The target is a type II toxin-antitoxin system RatA family toxin.

Target sequence: MDISRTALVPFSPDQMYRLVEDVNAYPEFLSWCTGATVLEQGETTQLASLDIAAAGIRKQFTTRNTLTPGRRLDMHLVDGPFRKLNGAWLFEALGDAGCKVTLTMSFETMGLFGGAFGRGFAHVADRLVADFTRRAEAVYR

Starting nanobody (VHH), numbered sequentially along the chain: QLQLVESGGGLVQAGGSMRLSCAASRNADLVLMGWHRQAPGKQRELVAKILLDITLYADSVKGRFTISRDNTKNTVYLQMNSLKVEDTAVYYCAAYDLDFEKQYWGQGTQVTVSS

Folding the sequences together gives this model.
């Protein structure tokens, strides 16, 4: 399953990047996220674990994120209920005053009940750019 | 070649008001319109910007300045109230053209606030 979403926002690439990098804050504004833990934090890497609820099913997954501050964040699955999960956030400047935010994600769930969870997760992923845009309006307005 | 044309600048007493306008020289798909200013000896700074219904302001102008736009005319406005001497600067219009993926700047208009 593949997701691609793009939005134009009047916030800088650095502002939008910082919201996405701050995984510990995810439970504050993402209704599907019931917990978040940054297990390791480096300058160019981050190991993060998320507790999620989708389609009434609670799961945990862990990604190793590659950090390019103010420009992109790549996600690679380390552990979780997926056969595969990869994603990328891209933050491109619109001149001096705005950002084009792009999320791409590719995933496959596994197991006999992976279909319901997979549809729920696809819905969550499909809304992420809008959710972070709303967060930016609350934090940076 | 697209040009942004500012108007409305000039001399005003402190406490007064002034309205700046900026219009595109032709139809274009412009987003993220805004105003920047540069005072003598200082770097250019953002004053206000607008994208769709989201407006953002520099802290120094919040509550005094209002940005608005007329999408049918590709025109952006800056209403400046309660002007201070420190608002004296050249004010530049900016917009981003989605089709050419390029930011355009106006030539600037001088605003001078006298005490």
């Amino acid at each position: 399953m593949d997701i691609s979403r793009t939005a134009l926002v009047p916030f800088s690439p650095d502002q939008m990047y910082r919201l996405v990098e701050d995984v510990n804050a995810y439970p504050e504004f993402l209704s599907w996220c019931t917990g978040a833990t940054v297990l390791e934090q480096g300058e160019t890497t981050q190991l993060a674990s998320l507790d999620i609820a989708a389609a009434g099913i609670r799961k945990q997954f862990t990604t190793r994120n590659t950090l390019t501050p103010g420009r992109r964040l790549d996600m690679h699955l380390v552990d979780g209920p997926f056969r595969k999960l990869n994603g990328a956030w891209l933050f491109e400047a619109l001149g001096d005053a705005g950002c084009k935010v792009t999320l791409t994600m590719s995933f496959e769930t596994m197991g006999l009940f992976g279909g319901a969870f997979g549809r729920g997760f696809a819905h969550v992923a499909d809304r992420l750019v809008a959710d972070f845009t709303r967060r930016a309006e609350a934090v940076y307005r | 070649q697209l040009q942004l044309v500012e108007s409305g600048g000039g001399l005003v007493q402190a406490g007064g008001s002034m309205r700046l306008s900026c219009a595109a020289s032709r139809n274009a798909d412009l987003v993220l319109m805004g105003w920047h200013r540069q005072a003598p000896g200082k770097q250019r700074e953002l004053v206000a910007k607008i994208l769709l219904d989201i407006t953002l302001y520099a802290d120094s102008v919040k509550g005094r300045f209002t940005i608005s736009r007329d999408n049918t005319k590709n025109t952006v406005y800056l209403q400046m109230n309660s002007l201070k001497v420190e608002d004296t600067a050249v004010y530049y219009c900016a917009a981003y053209d989605l089709d050419f993926e390029k930011q355009y700047w106006g030539q600037g208009t001088q605003v001078t606030v006298s005490s």

All structures and binding outcomes here are computational predictions, not measurements.

## Variant 1: Y96H

Binder Y96, in CDR3, rests against target L94 and G95. Carrying Y96H, the binder is predicted to bind far more weakly than the starting design. The variant cannot be placed reliably on the target, perhaps because the smaller, more polar ring covers this patch poorly.

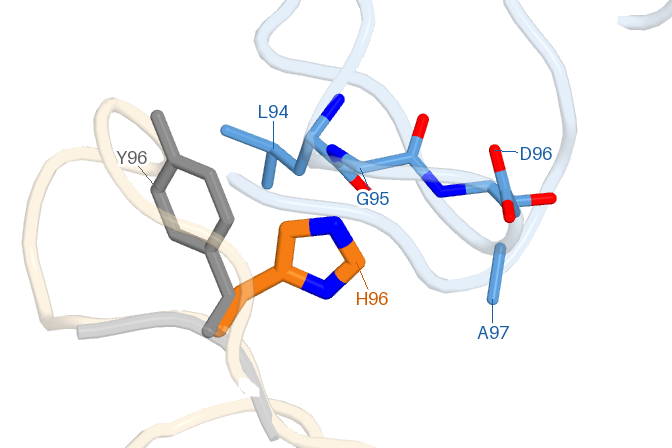
Y96H laid onto the earlier design's pose, with the old side chain gray, the new one orange, and target L94, G95, D96 and A97 blue. Throughout, dashed lines are the polar contacts of just the one model drawn; a bond that most other predictions lack is treated as absent in the text.

## Variant 2: L51K

Binder L51, in CDR2, lies along target L8, V9 and P10. For the L51K variant, predicted binding strength shrinks sharply. No dependable binding mode emerges, and the cost of burying a charge against nonpolar residues is a likely cause.

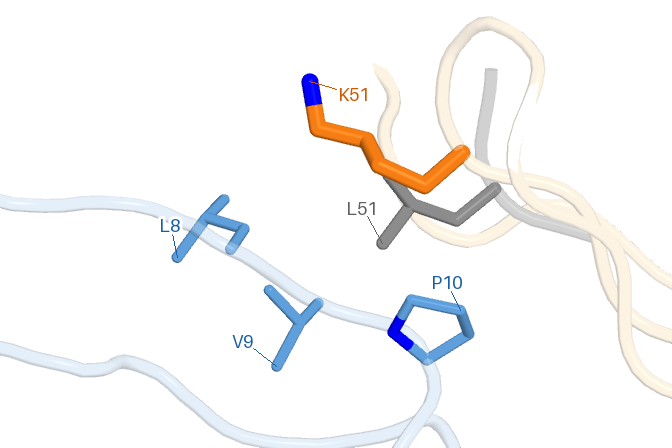
L51K beside target L8, V9 and P10.

## Variant 3: L32N

Binder L32, in CDR1, touches target P10, L94, A97 and G98. With L32N, the binder is expected to hold the target much less firmly. Its placement becomes uncertain. Asparagine is close to leucine in size, so its polar amide is probably the liability.

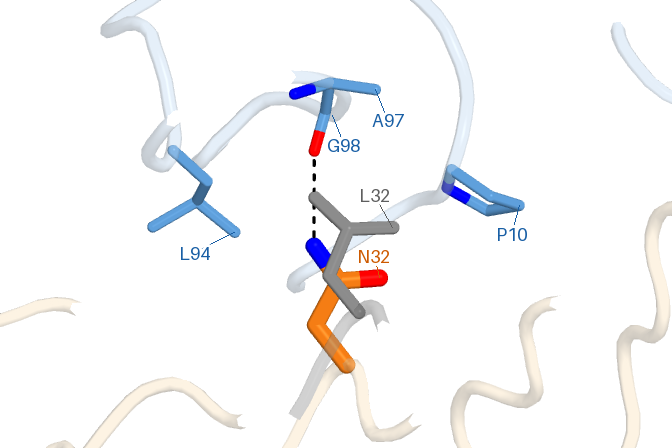
L32N with target P10, L94, A97 and G98.

## Variant 4: L51Y

L51Y puts an aromatic ring where the binder's leucine meets target L8, V9 and P10. Carrying it, the binder is impaired in predicted binding relative to the starting design. The modelled complex is too uncertain to assign contacts, but tyrosine may be too bulky here.

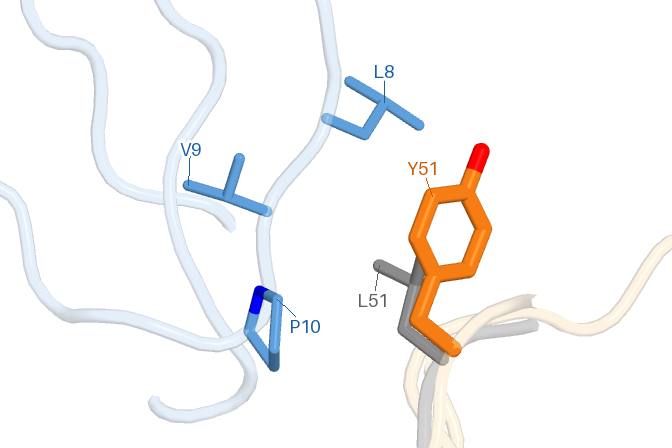
L51Y beside target L8, V9 and P10.

## Variant 5: L52D

Binder L52, in CDR2, makes no lasting contact with the target. For the L52D variant, computed binding strength grows, making it the best design so far. The aspartate has no stable target partner either, although binder V31 in CDR1 now meets target L8. The benefit may be indirect, through a change in how the loops sit.

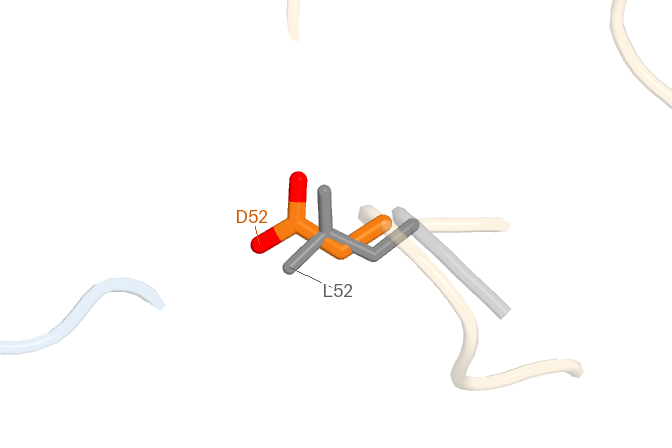
L52D, with no target residue near enough to draw.

## Variant 6: L56V

In the L52D design, binder L56 in CDR2 contacts target P10 and F11. With L56V, the binder is predicted to hold the target more firmly, and the mutation is kept. Valine retains these contacts, while binder I54 now also reaches target F11. The shorter side chain plausibly lets CDR2 settle closer to this target loop.

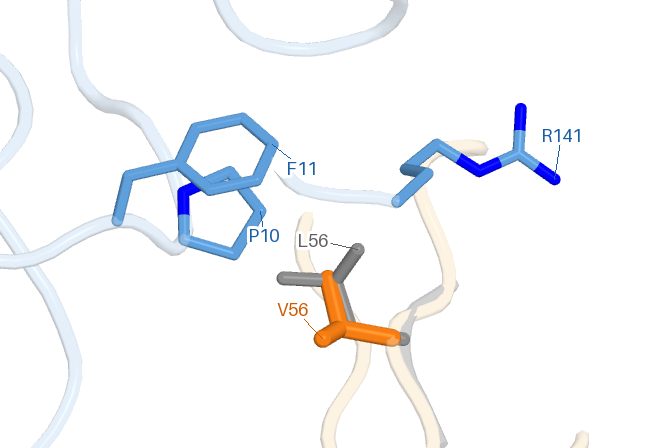
L56V with target P10, F11 and R141.

## Variant 7: D29N

Binder D29, in CDR1, does not consistently touch the target. Carrying D29N, the binder is improved in predicted binding, and L52D/L56V/D29N becomes the best design so far. The mutation removes a negative charge with little change in shape, but asparagine forms no persistent target contact, so the contacts leave the gain unexplained.

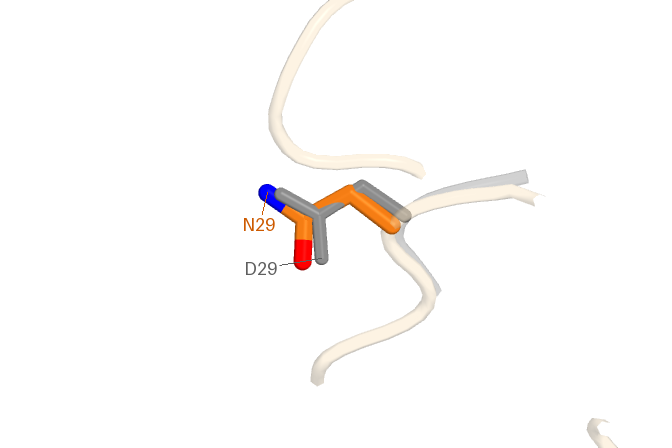
D29N, with no target residue close enough to show.

## Variant 8: I54R

Binder I54, in CDR2, sits against target P10, F11 and the helix residue E137. For the I54R variant, predicted binding strength shrinks. Arginine keeps target P10 and forms a salt bridge with E137, but loses F11, and the backbone hydrogen bond from binder T55 to target R141 disappears. The ion pair apparently does not repay the lost fit.

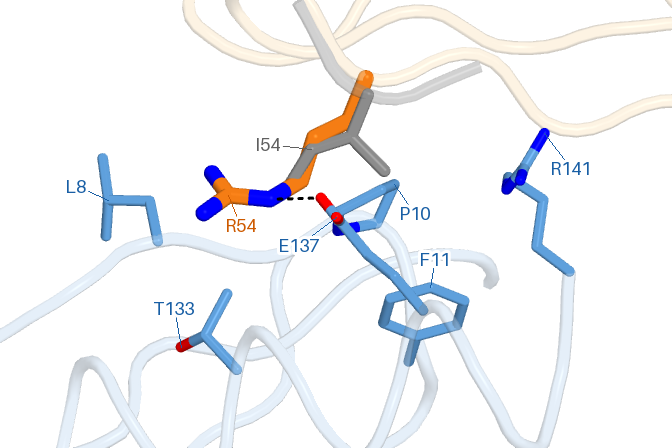
I54R among target L8, P10, F11, T133, E137 and R141.

## Variant 9: T55A

Binder T55, in CDR2, hydrogen-bonds through its backbone to target R141. With T55A, the binder is expected to hold the target about as firmly as the best design so far, which keeps threonine. Alanine only grazes target R141, suggesting that neither the threonine side chain nor that bond contributes much.

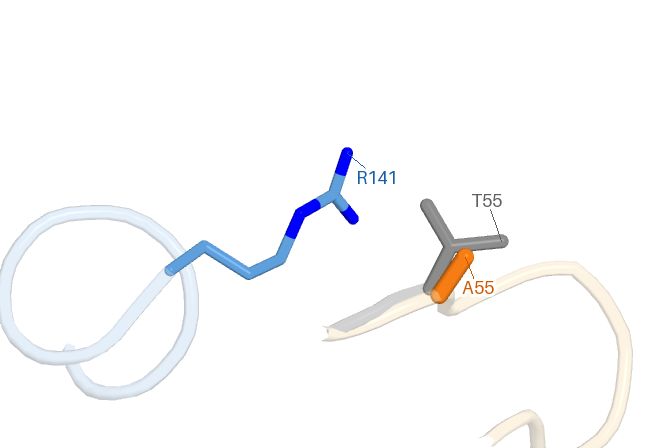
T55A next to target R141.

## Variant 10: V56F

Binder V56 nestles against target P10 and F11. Carrying V56F, the binder is severely impaired in modelled binding. Phenylalanine lies against target Y140 and R141 instead. Binder K62 gains a hydrogen bond to the backbone of target R141, while binder T55 loses its bond to that residue. The ring seems too large for the original site, consistent with valine outperforming leucine.

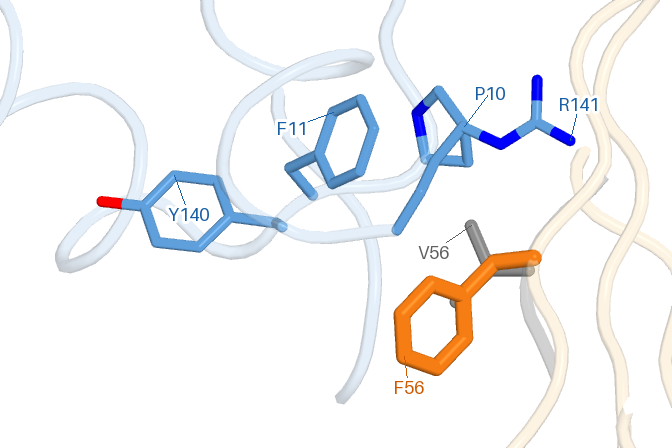
V56F with target P10, F11, Y140 and R141.

## Variant 11: Y96H

Y96H is now made in the L52D/L56V/D29N design, where the tyrosine still covers target L94 and G95. For this variant, computed binding strength falls. Histidine keeps those contacts and hydrogen-bonds to the target G95 backbone, while binder V31 and L32 reach target L94. The improved background may cushion the mutation, but in both settings tyrosine's broader ring appears to serve better.

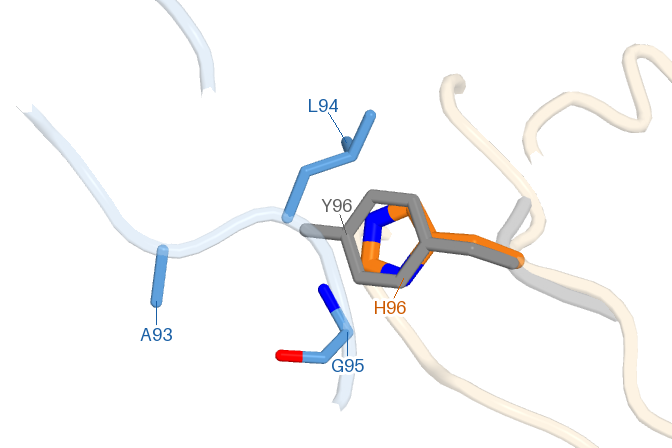
Y96H with target A93, L94 and G95.

## Variant 12: K49V

Binder K49, in CDR2, leans on target P10 and hydrogen-bonds to the backbone of target P10 and A97. With K49V, the binder is predicted to hold the target about as firmly, and lysine stays. Valine merely brushes these residues, but binder L32 gains contact with target L94, and binder L46 with target A97. This nonpolar packing may offset the lost hydrogen bonds.

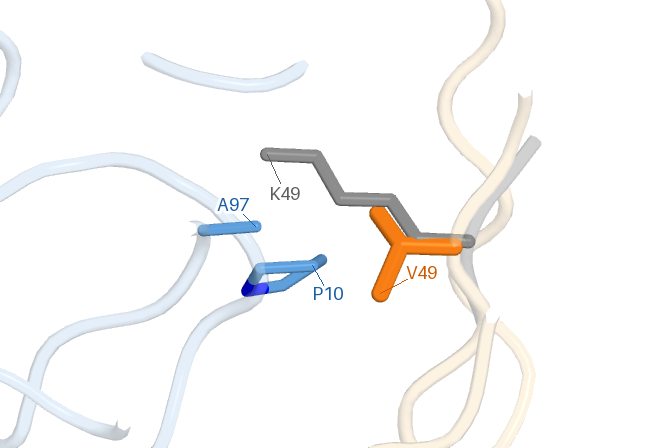
K49V near target P10 and A97.

## Variant 13: I54L

I54L moves the branch point of the binder side chain that touches target P10, F11 and E137. Carrying it, the binder is impaired in predicted binding relative to the best design so far. Leucine keeps target P10 and E137 but, like arginine, loses F11. Isoleucine's shape therefore seems to matter beyond its hydrophobicity.

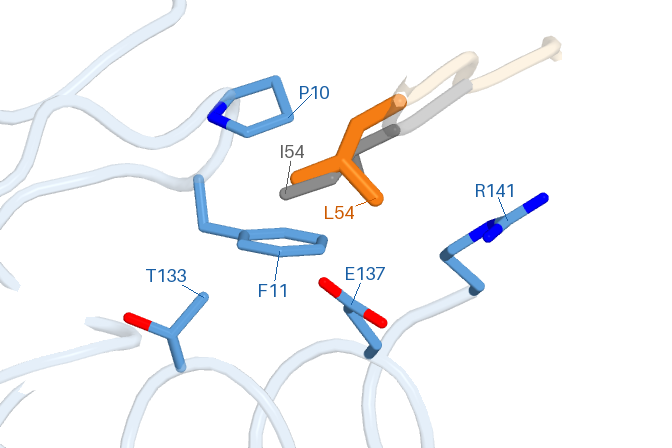
I54L among target P10, F11, T133, E137 and R141.

## Variant 14: L51K

L51K is now made in the best design so far, where the leucine still spans target L8, V9 and P10. For this variant, expected binding strength drops steeply. Lysine touches target L8 and P10 but not V9. Although binder L32 gains target L94, binder Y96 and Q103 stop packing against target G95, and binder T55 loses its bond to target R141. A charge here appears to unsettle both CDR2 and CDR3.

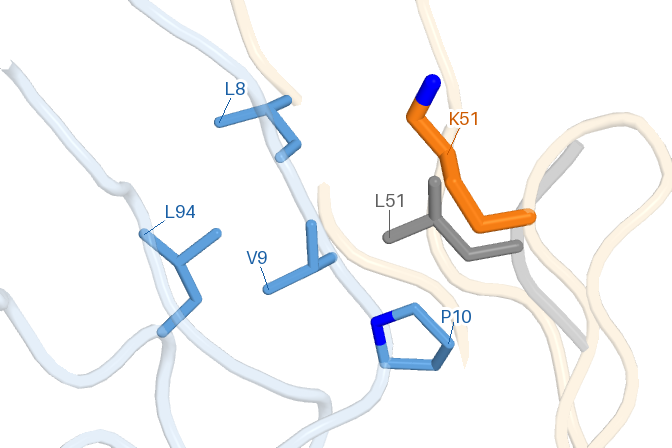
L51K with target L8, V9, P10 and L94.

## Variant 15: Y96I

Binder Y96 lies across target L94 and G95. With Y96I, the binder is modelled as holding the target less firmly. Isoleucine touches target L94, as binder L32 now does, but misses target G95. Together with the histidine results, this suggests that a large, flat ring best covers the backbone exposed at a glycine.

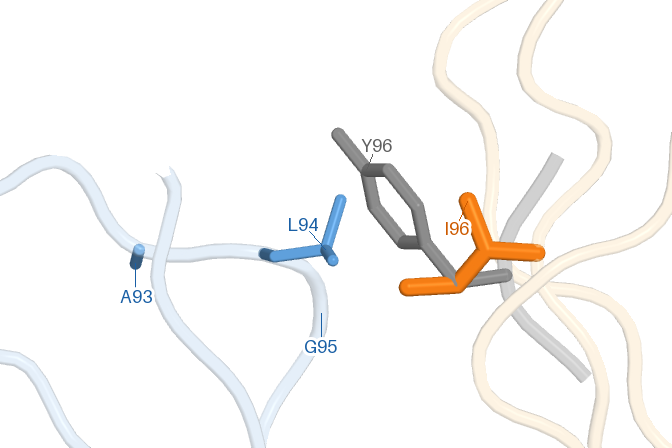
Y96I with target A93, L94 and G95.

## Variant 16: L51V

L51V shortens the binder side chain that meets target L8, V9 and P10. For this variant, predicted binding strength declines. Valine touches the same residues, and binder L32 adds target L94, so the contacts alone do not explain the loss. The smaller side chain may fill the space less completely.

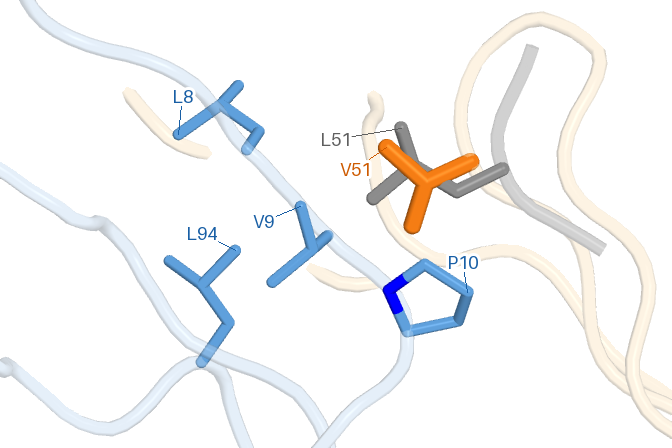
L51V with target L8, V9, P10 and L94.

## The resulting design

The best design overall carries D29N/L52D/L56V. It is predicted to bind far better than the starting design, through a confidently modelled interface.

Final sequence: QLQLVESGGGLVQAGGSMRLSCAASRNANLVLMGWHRQAPGKQRELVAKILDDITVYADSVKGRFTISRDNTKNTVYLQMNSLKVEDTAVYYCAAYDLDFEKQYWGQGTQVTVSS

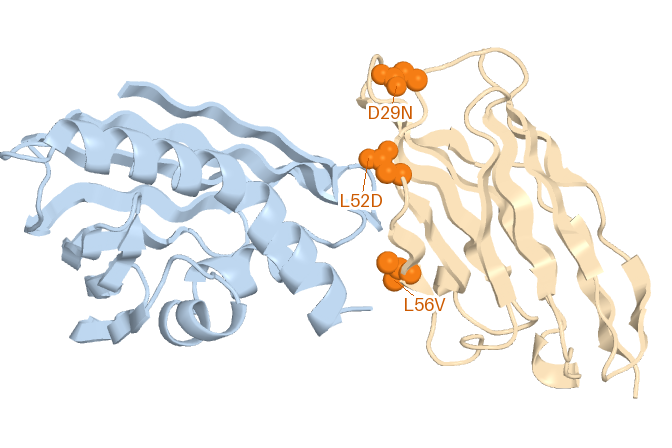
The whole final complex, with the target pale blue, the binder pale orange, and the D29N/L52D/L56V side chains as orange spheres.

## What the target wants from a binder

The predictions favor closely fitted, largely nonpolar coverage of target L8 to F11 and L94 to A97. On the binder, they favor leucine at 51 against target L8, V9 and P10, and leucine over asparagine at 32 against target P10 and A97. Isoleucine at binder 54 and a compact valine at 56 suit target P10 and F11, while tyrosine at binder 96 suits target L94 and G95.

Away from direct contact, the predictions prefer aspartate at binder 52 and asparagine at 29, for uncertain reasons. Binder positions 49 and 55 tolerate valine and alanine, respectively. Binder V31 and L98 touch target L8, and binder Q103 hydrogen-bonds to target D96, but their importance is untested.

The predictions disfavor lysine at binder 51, bulky rings at 51 or 56, and smaller side chains at 51 or 96. They also disfavor trading fit for a new polar interaction, as with arginine at 54 or histidine at 96.